A binder for this site must cover exposed hydrophobic side chains scattered among acidic and basic ones, without leaving charges buried and unpaired. The target is a ketoreductase (KR) domain-containing protein from Actinomycetes, possibly just one domain of it.

Target: MKHTIVMTGASRGIGNIAAVRMLRDTEDMHLVVTTRNRGDDLVAQLVRDSGNRQVSWVDAELSSLSSIRSAAAEIAHRLDSGLLPR

Starting antibody Fv: VH: QVQLKESGPDLVQPSQTLSLTCTVSGFPLKFYAFHWVRQPPGKGLEWVGTLSNEDEPDYNSALKSRLSISRDTSKNQVFLKLSSLETEDTAMYYCTRDVSSNSSFSFMGYWGQGTSVTVSS VL: DIQMTQTTSSLSASLGDRVTFSCRASQDILGFLNWYQQKPDGTVKLLIFYDDELLSGVPSRFSGSGSGTDYSLTIANLEQEDFATYFCQQYLGGKLTFGSGTKLEIK

Here is the predicted structure of the unmutated complex.
């Protein structure tokens, strides 16, 4: 049974290390990481370092309530359309 | 219910600017990213460019100096402008909607029927 | 830019056959690959995303596989509507590229 985890702070430092370890150690999840811009390079790095491609990104500026709401709406759409596990 | 329809001139001359419009319905345009894809006669599909839901464009490197993609959300329209036309720009042009807002998946889930453009003198 | 190569331009097959389409990337694309079908009338639809995930409504006779630089699409038990052109498309990084397409023809 898969489920979705949304994670902030995965782009650098301890958060990135934690994201890689979560992806290595957990088979039953899809990880959505928040980024301020395009996350293609971050997702590629997470896949390379973990061997797990169950990861995607969503654009979110965490200092902006409207951006956070837009990111939540995107994640809800992905869940409703089957792109992400419930 | 999701519909995309491309429109514009079917015959244009070299050195002119191509202007295409994609009119959409059945979904909120502002939520999604859009792509333009073209197919020269007898050839394969070529990505032209993408416009994110925040109007951030990304263009094919070979075309970017001549290319502009934009939208007007109040009119449910997405636009393509390609300047300094060459005969090699002759193609079927497709408007596509991504499944997501920012092309993080780059899944062209919905396609228009295409519009044929011939560049000839 | 990442180049996608589909070396076979056309395949011939009969109803009920099993066919496999090949696609090669110029570098490791980590499974970030989609497959599209273009009917003879020009209509295009997405079939497979993430290399091997079928879009809702796509028949189970379609399947994808691959890793690294080498990917394939397989259709089992060909039906009349399956005779079309098939394109792979990579989405690693920001610049999207398609393969040149493989046309599936009767016989």
């Amino acid at each position: 049974m898969k489920h979705t985890i949304v994670m902030t702070g995965a782009s650098r430092g301890i958060g990135n290390i934690a994201a890689v370890r979560m992806l290595r150690d957990t088979e039953d999840m899809h990880l959505v990481v928040t980024t301020r811009n395009r996350g293609d390079d971050l997702v590629a790095q997470l896949v390379r370092d973990s061997g797990n491609r169950q990861v995607s990104w969503v654009d979110a500026e965490l200092s902006s309530l409207s951006s956070i709401r837009s990111a939540a709406a995107e994640i809800a759409h992905r869940l409703d359309s089957g792109l992400l596990p419930r | 219910q999701v519909q995309l329809k491309e429109s514009g001139p079917d015959l244009v001359q070299p050195s002119q600017t191509l202007s295409l419009t994609c009119t959409v319905s059945g979904f909120p345009l502002k939520f999604y990213a859009f792509h333009w894809v073209r197919q020269p006669p007898g050839k394969g599909l070529e990505w032209v460019g993408t416009l994110s839901n925040e109007d951030e464009p990304d263009y094919n490197s070979a075309l970017k100096s001549r290319l502009s993609i934009s939208r007007d959300t109040s009119k449910n329209q997405v636009f393509l402008k390609l300047s300094s036309l060459e005969t090699e720009d002759t193609a079927m042009y497709y408007c596509t909607r991504d499944v997501s807002s920012n092309s993080s998946f780059s899944f062209m889930g919905y396609w228009g029927q295409g519009t044929s453009v011939t560049v000839s003198s | 830019d990442i180049q996608m190569t589909q070396t076979t331009s056309s395949l011939s097959a009969s109803l009920g056959d099993r066919v496999t389409f090949s696609c090669r990337a110029s570098q490791d694309i980590l499974g970030f690959l989609n497959w599209y079908q273009q009917k003879p009338d020009g209509t295009v639809k997405l079939l497979i995303f993430y290399d091997d995930e079928l879009l809702s409504g796509v028949p189970s006779r379609f399947s994808g596989s691959g890793s690294g630089t080498d990917y394939s699409l397989t259709i089992a038990n060909l039906e009349q509507e399956d005779f079309a052109t098939y394109f792979c498309q990579q989405y690693l990084g920001g610049k999207l590229t398609f393969g040149s397409g493989t046309k599936l023809e009767i016989k």

All structures and binding outcomes here are computed predictions, not measurements. H: and L: mark the antibody's heavy and light chains, each numbered sequentially; unprefixed residues belong to the target. Each mutant is made from the best design so far, the incumbent, and compared with it.

## Mutant 1

Does predicted binding rise after H:F31→H + H:N102→I + L:Y50→W? No, it falls. Originally H:F31 has no steady contact, H:N102 in CDR-H3 rests against W57, and the backbone of L:Y50 in CDR-L2 hydrogen-bonds to R53. The mutant has no reliable pose, so the cause cannot be traced.

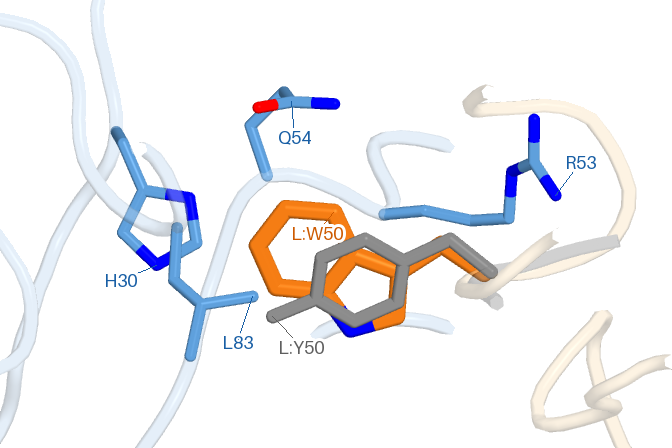
L:Y50→W near R53 and L83, with the old side chain gray, the new one orange and target residues blue. Here and below, any dashes link polar atoms that lie close in one sampled model; the text counts only contacts that most of the models share.

## Mutant 2

Does H:N102→R + H:S106→N + L:G31→Y tighten or loosen the modelled complex? It tightens it, and becomes the incumbent. H:R102 leaves W57 to lie against S70 and form a backbone hydrogen bond with D59. H:N106 bonds to D40, where serine had no steady partner. In CDR-L1, glycine only grazed R53, whereas L:Y31 covers V47 and R53, plausibly filling vacant space.

The pose also shifts: L:Y50 adds a bond to the R53 backbone, while H:V99 and H:S101 lose backbone bonds to H77 and E74. No single replacement can take the credit.

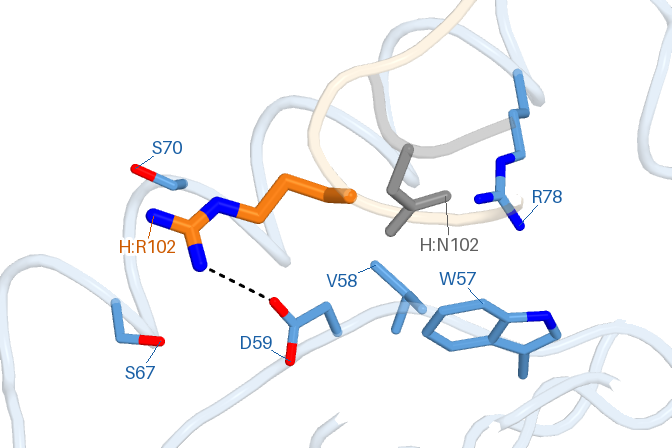
H:N102→R with W57, D59 and S70.

## Mutant 3

Is L:Y50→F + L:L54→D a stronger predicted binder than the incumbent? No, far weaker, with no dependable pose. Phenylalanine lacks the hydroxyl that reaches the R53 backbone, a likely cost. L:L54 has no steady contact, but the new charge there could also matter.

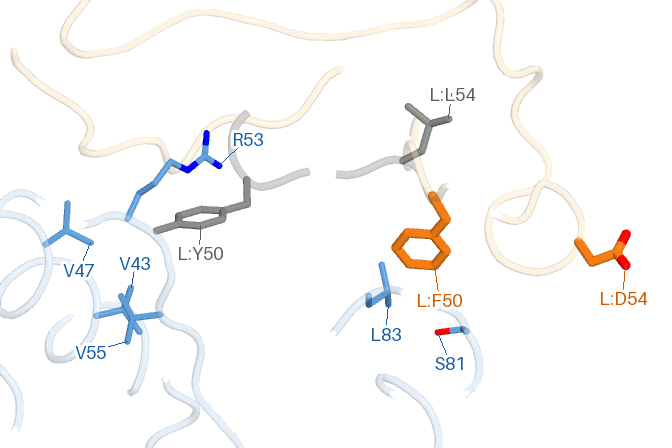
L:Y50→F + L:L54→D laid onto the earlier pose, near V43, R53 and L83.

## Mutant 4

Does computed binding rise after H:S104→R + L:Y31→E + L:F32→L? No, it falls. H:R104 turns a hydrogen bond with D40 into a salt bridge, but approaches the like-charged R38. L:E31 pairs with R53 and gives up V47, while L:L32 touches V47 instead of D40, V43 and A44. In the shifted pose, L:D51 loses its salt bridge to R53 and L:Y50 its bond to that residue's backbone. The new ion pairs apparently fail to repay these losses.

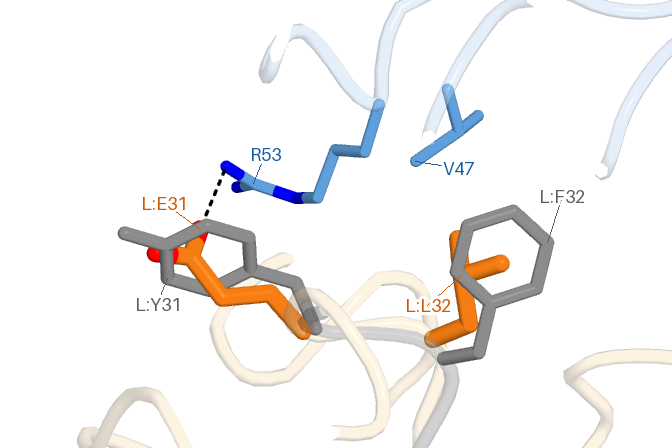
L:F32→L + L:Y31→E by V47 and R53, with the old binder laid onto the new pose.

## Mutant 5

In the model, does H:F105→L + L:D51→W tighten or loosen the complex? It loosens it greatly, leaving no trustworthy pose. The replacements remove an aromatic ring from W57 and an acidic partner from R53. Tryptophan may also be too bulky, but the effects cannot be separated.

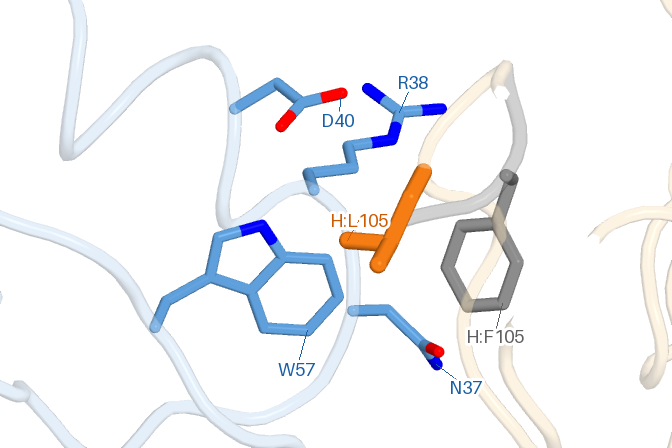
H:F105→L laid onto the earlier pose, near D40 and W57.

## Mutant 6

Is H:S104→T + L:Y50→F predicted to bind more strongly? No, far more weakly, and its pose is unresolved. Threonine keeps the hydroxyl with which H:S104 bonds to D40, though it adds a methyl group. Phenylalanine loses its hydroxyl, as in mutant 3, strengthening the suspicion that L:Y50 needs it.

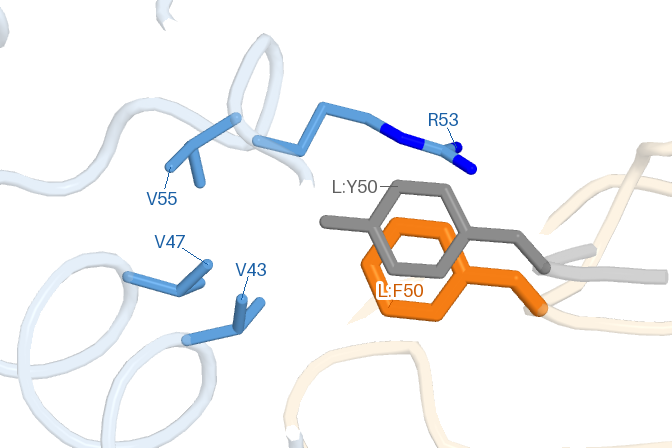
L:Y50→F among V43, V47, R53 and V55.

## Mutant 7

Does predicted binding rise after H:F105→R + L:L30→V? Yes, it rises, and both replacements carry forward. L:V30 keeps leucine's contacts with A44 and R48 and adds V47, suggesting that a shorter, branched side chain fits this helix well. H:R105 gives up packing on W57 and sits near the like-charged R78, which does not explain a gain.

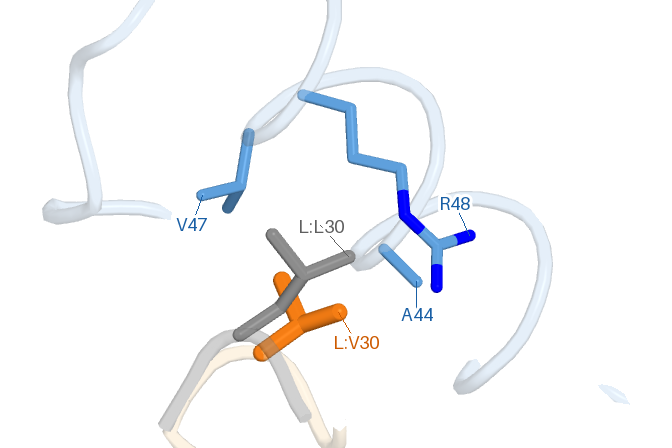
L:L30→V against A44, V47 and R48.

## Mutant 8

Does H:S100→L + L:F32→W + L:F49→M tighten or loosen the computed complex? It loosens it sharply, and no credible pose emerges. In the incumbent, H:S100 grazes E74, L:F32 lies against D40, V43 and A44, and framework residue L:F49 meets L83. Tryptophan might crowd the helix, though either other replacement could be responsible.

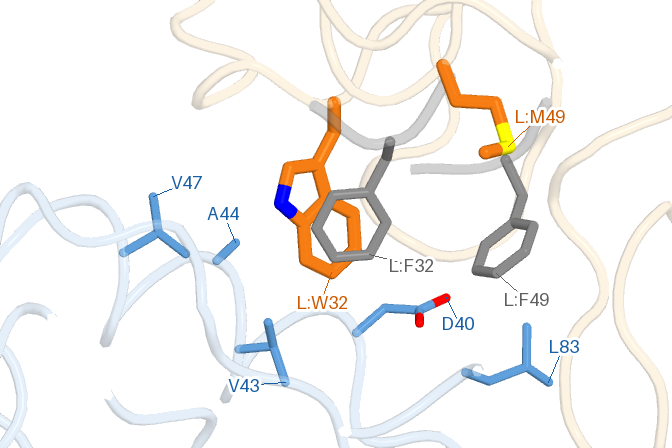
L:F32→W + L:F49→M near D40, V43, A44 and L83.

## Mutant 9

Is L:Y31→E alone a stronger predicted binder? No, far weaker, with no settled pose. Tyrosine packs against V47 and R53. Glutamate can pair with the arginine, as in mutant 4, but is a poor cover for valine. This position seems to need nonpolar surface more than an opposite charge.

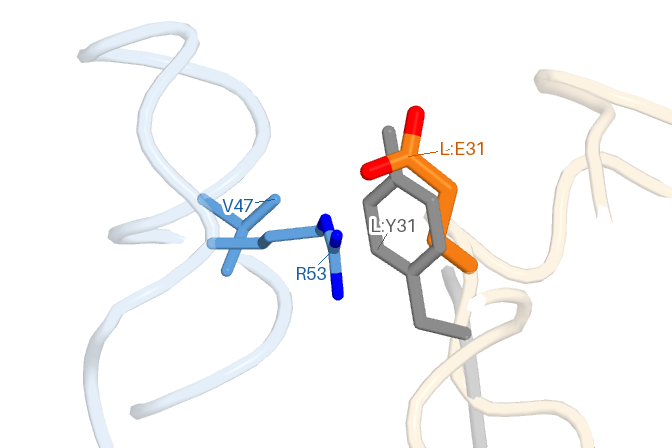
L:Y31→E beside V47 and R53.

## Mutant 10

Does modelled binding rise after L:F32→Q? Yes, it rises, giving a new incumbent. Glutamine gives up the ring's contacts with V43 and A44, stays against D40, and hydrogen-bonds to the D40 backbone. Satisfying that polar group appears to be worth more than the lost packing.

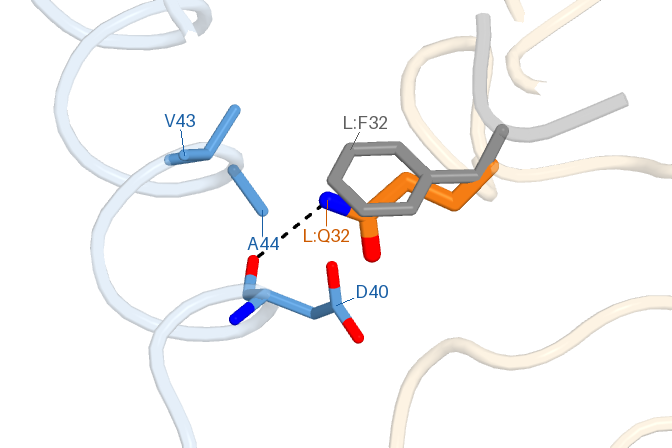
L:F32→Q with D40, V43 and A44.

## Mutant 11

In the model, does H:R102→W + L:Y50→V tighten or loosen the complex? It loosens it severely, and the pose becomes uncertain. The incumbent's H:R102 hydrogen-bonds to S70, while L:Y50 packs on V43 and bonds to R53. Tryptophan lacks arginine's flexible reach and valine lacks tyrosine's ring and hydroxyl; either could hurt.

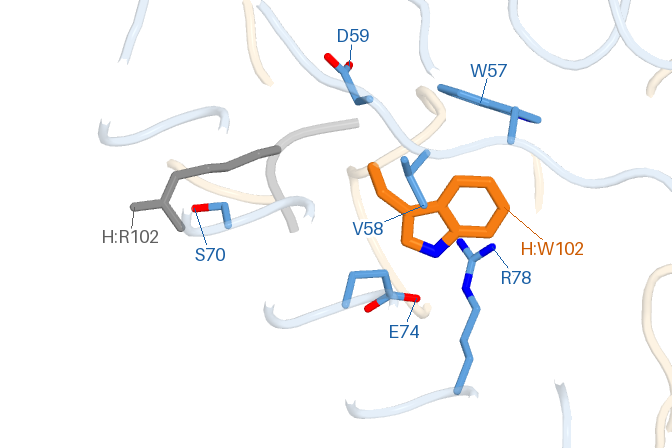
H:R102→W laid onto the earlier pose, near D59, S70 and E74.

## Mutant 12

Is L:Y50→L expected to bind more strongly than the incumbent? No, far more weakly, without a reliable pose. Leucine could offer V43 a hydrophobic surface, but its side chain cannot bond to the R53 backbone. This lone replacement shows that tyrosine matters here, probably through both shape and hydroxyl.

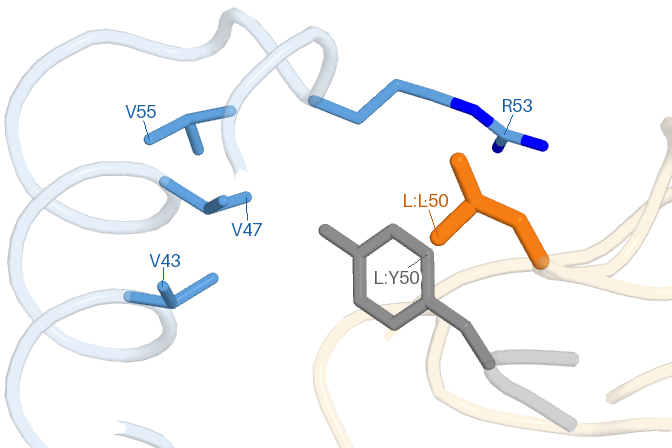
L:Y50→L among V43, V47, R53 and V55.

## Mutant 13

Does predicted binding rise after L:Y31→F + L:L55→Q? Yes, it rises, and this becomes the incumbent. L:F31 packs on V47 and R53 just as tyrosine does, so the hydroxyl looks dispensable here. Position L:55 in CDR-L2 has no steady contact before or after. L:F49 regains contact with L83, but which replacement helps is unclear.

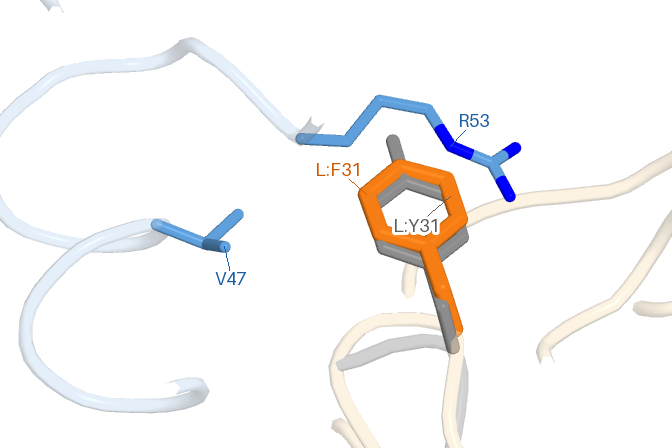
L:Y31→F against V47 and R53.

## Mutant 14

Does H:R102→K + L:F31→E tighten or loosen the modelled complex? It loosens it greatly, with no convincing pose. H:R102 now only brushes D59 and S70, and lysine preserves its charge. Losing the ring over V47 and R53 is the likelier cause, given mutant 9.

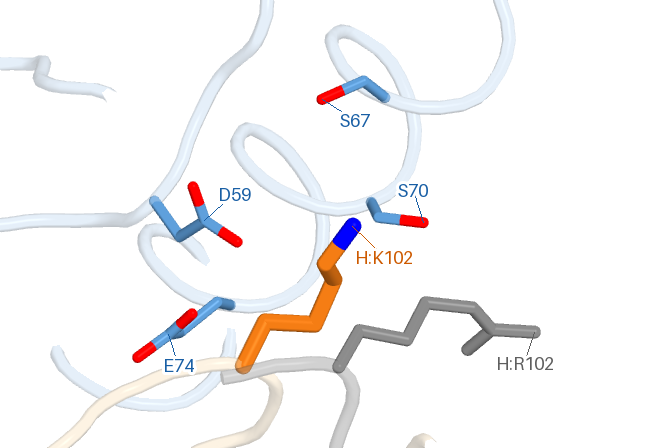
H:R102→K near D59, S70 and E74.

## Mutant 15

Is H:F31→R + L:D51→A a stronger predicted binder? No, about equivalent, so the incumbent stays. Position H:31 in CDR-H1 still has no steady contact. L:A51 loses aspartate's salt bridge and only skims R53. Meanwhile H:R102 engages D59 and E74, and H:R105 no longer sits near R78. Either these changes compensate or the bridge contributes little.

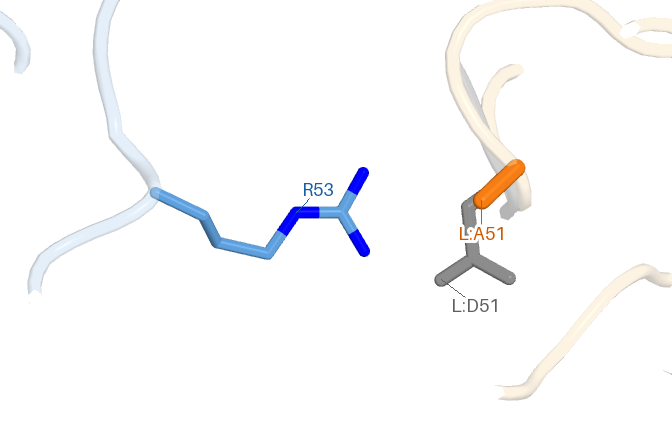
L:D51→A beside R53.

## Mutant 16

Does computed binding rise after H:S100→L + H:S101→A? No, it falls. Where serine grazed E74, H:L100 makes only glancing contact with E74, R78 and L83. H:A101 gains a backbone bond to R78, where serine had no steady contact, and L:D51 stops packing on R53. Removing hydroxyls beside charged residues may be costly, but the contacts give no clear explanation.

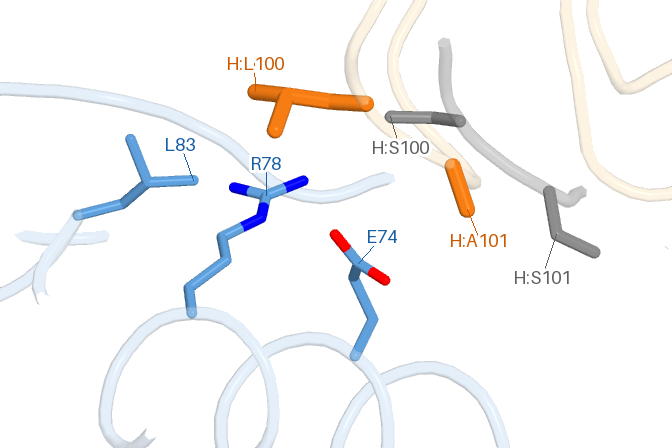
H:S100→L + H:S101→A near E74, R78 and L83.

## Mutant 17

In the model, does H:A33→Q + L:F31→Y + L:G93→N tighten or loosen the complex? It loosens it. Position H:33 still has no steady contact, L:Y31 keeps the packing on V47 and R53, and L:N93 in CDR-L3 gains only a faint touch on D41. CDR-H3 adds hydrogen bonds to D59 and E74, but L:D28 loses its backbone bond to R48. The result fits a preference for L:F31 without isolating it.

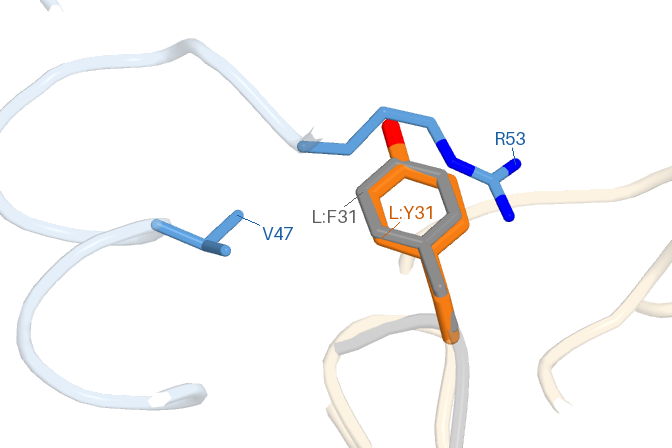
L:F31→Y against V47 and R53.

## What this target wants

The best design is mutant 13, predicted to bind far better than the start, with a confidently modelled interface. It carries H:N102→R + H:F105→R + H:S106→N + L:L30→V + L:G31→F + L:F32→Q + L:L55→Q.

Final sequence: VH: QVQLKESGPDLVQPSQTLSLTCTVSGFPLKFYAFHWVRQPPGKGLEWVGTLSNEDEPDYNSALKSRLSISRDTSKNQVFLKLSSLETEDTAMYYCTRDVSSRSSRNFMGYWGQGTSVTVSS VL: DIQMTQTTSSLSASLGDRVTFSCRASQDIVFQLNWYQQKPDGTVKLLIFYDDELQSGVPSRFSGSGSGTDYSLTIANLEQEDFATYFCQQYLGGKLTFGSGTKLEIK

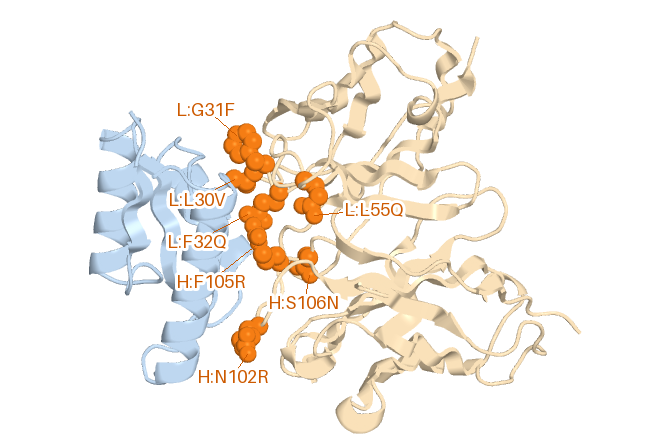
The final complex, with the target pale blue, the binder pale orange and side chains that differ from the start as orange spheres.

The predictions favor an interface carried mainly by the light chain. Along the helix from D40 to R48, they favor compact valine at L:30, an uncharged aromatic ring at L:31 spanning V47 and R53, and glutamine at L:32 to bond with the D40 backbone. R53 is held by L:Y50 and the acidic L:D51 and L:D52, though L:D51 appears negotiable. L:F49 covers L83.

The favored CDR-H3 stays polar, with H:S103 against D59 and H:R105 salt-bridged to E74 despite nearby R78, although no heavy-chain replacement is tested alone.

The predictions argue most clearly against replacing L:Y50 or putting glutamate at L:31, and more tentatively against nonpolar replacements at H:100 and H:101. A new salt bridge seems a poor trade here when it costs packing on V47 or the bond to the R53 backbone.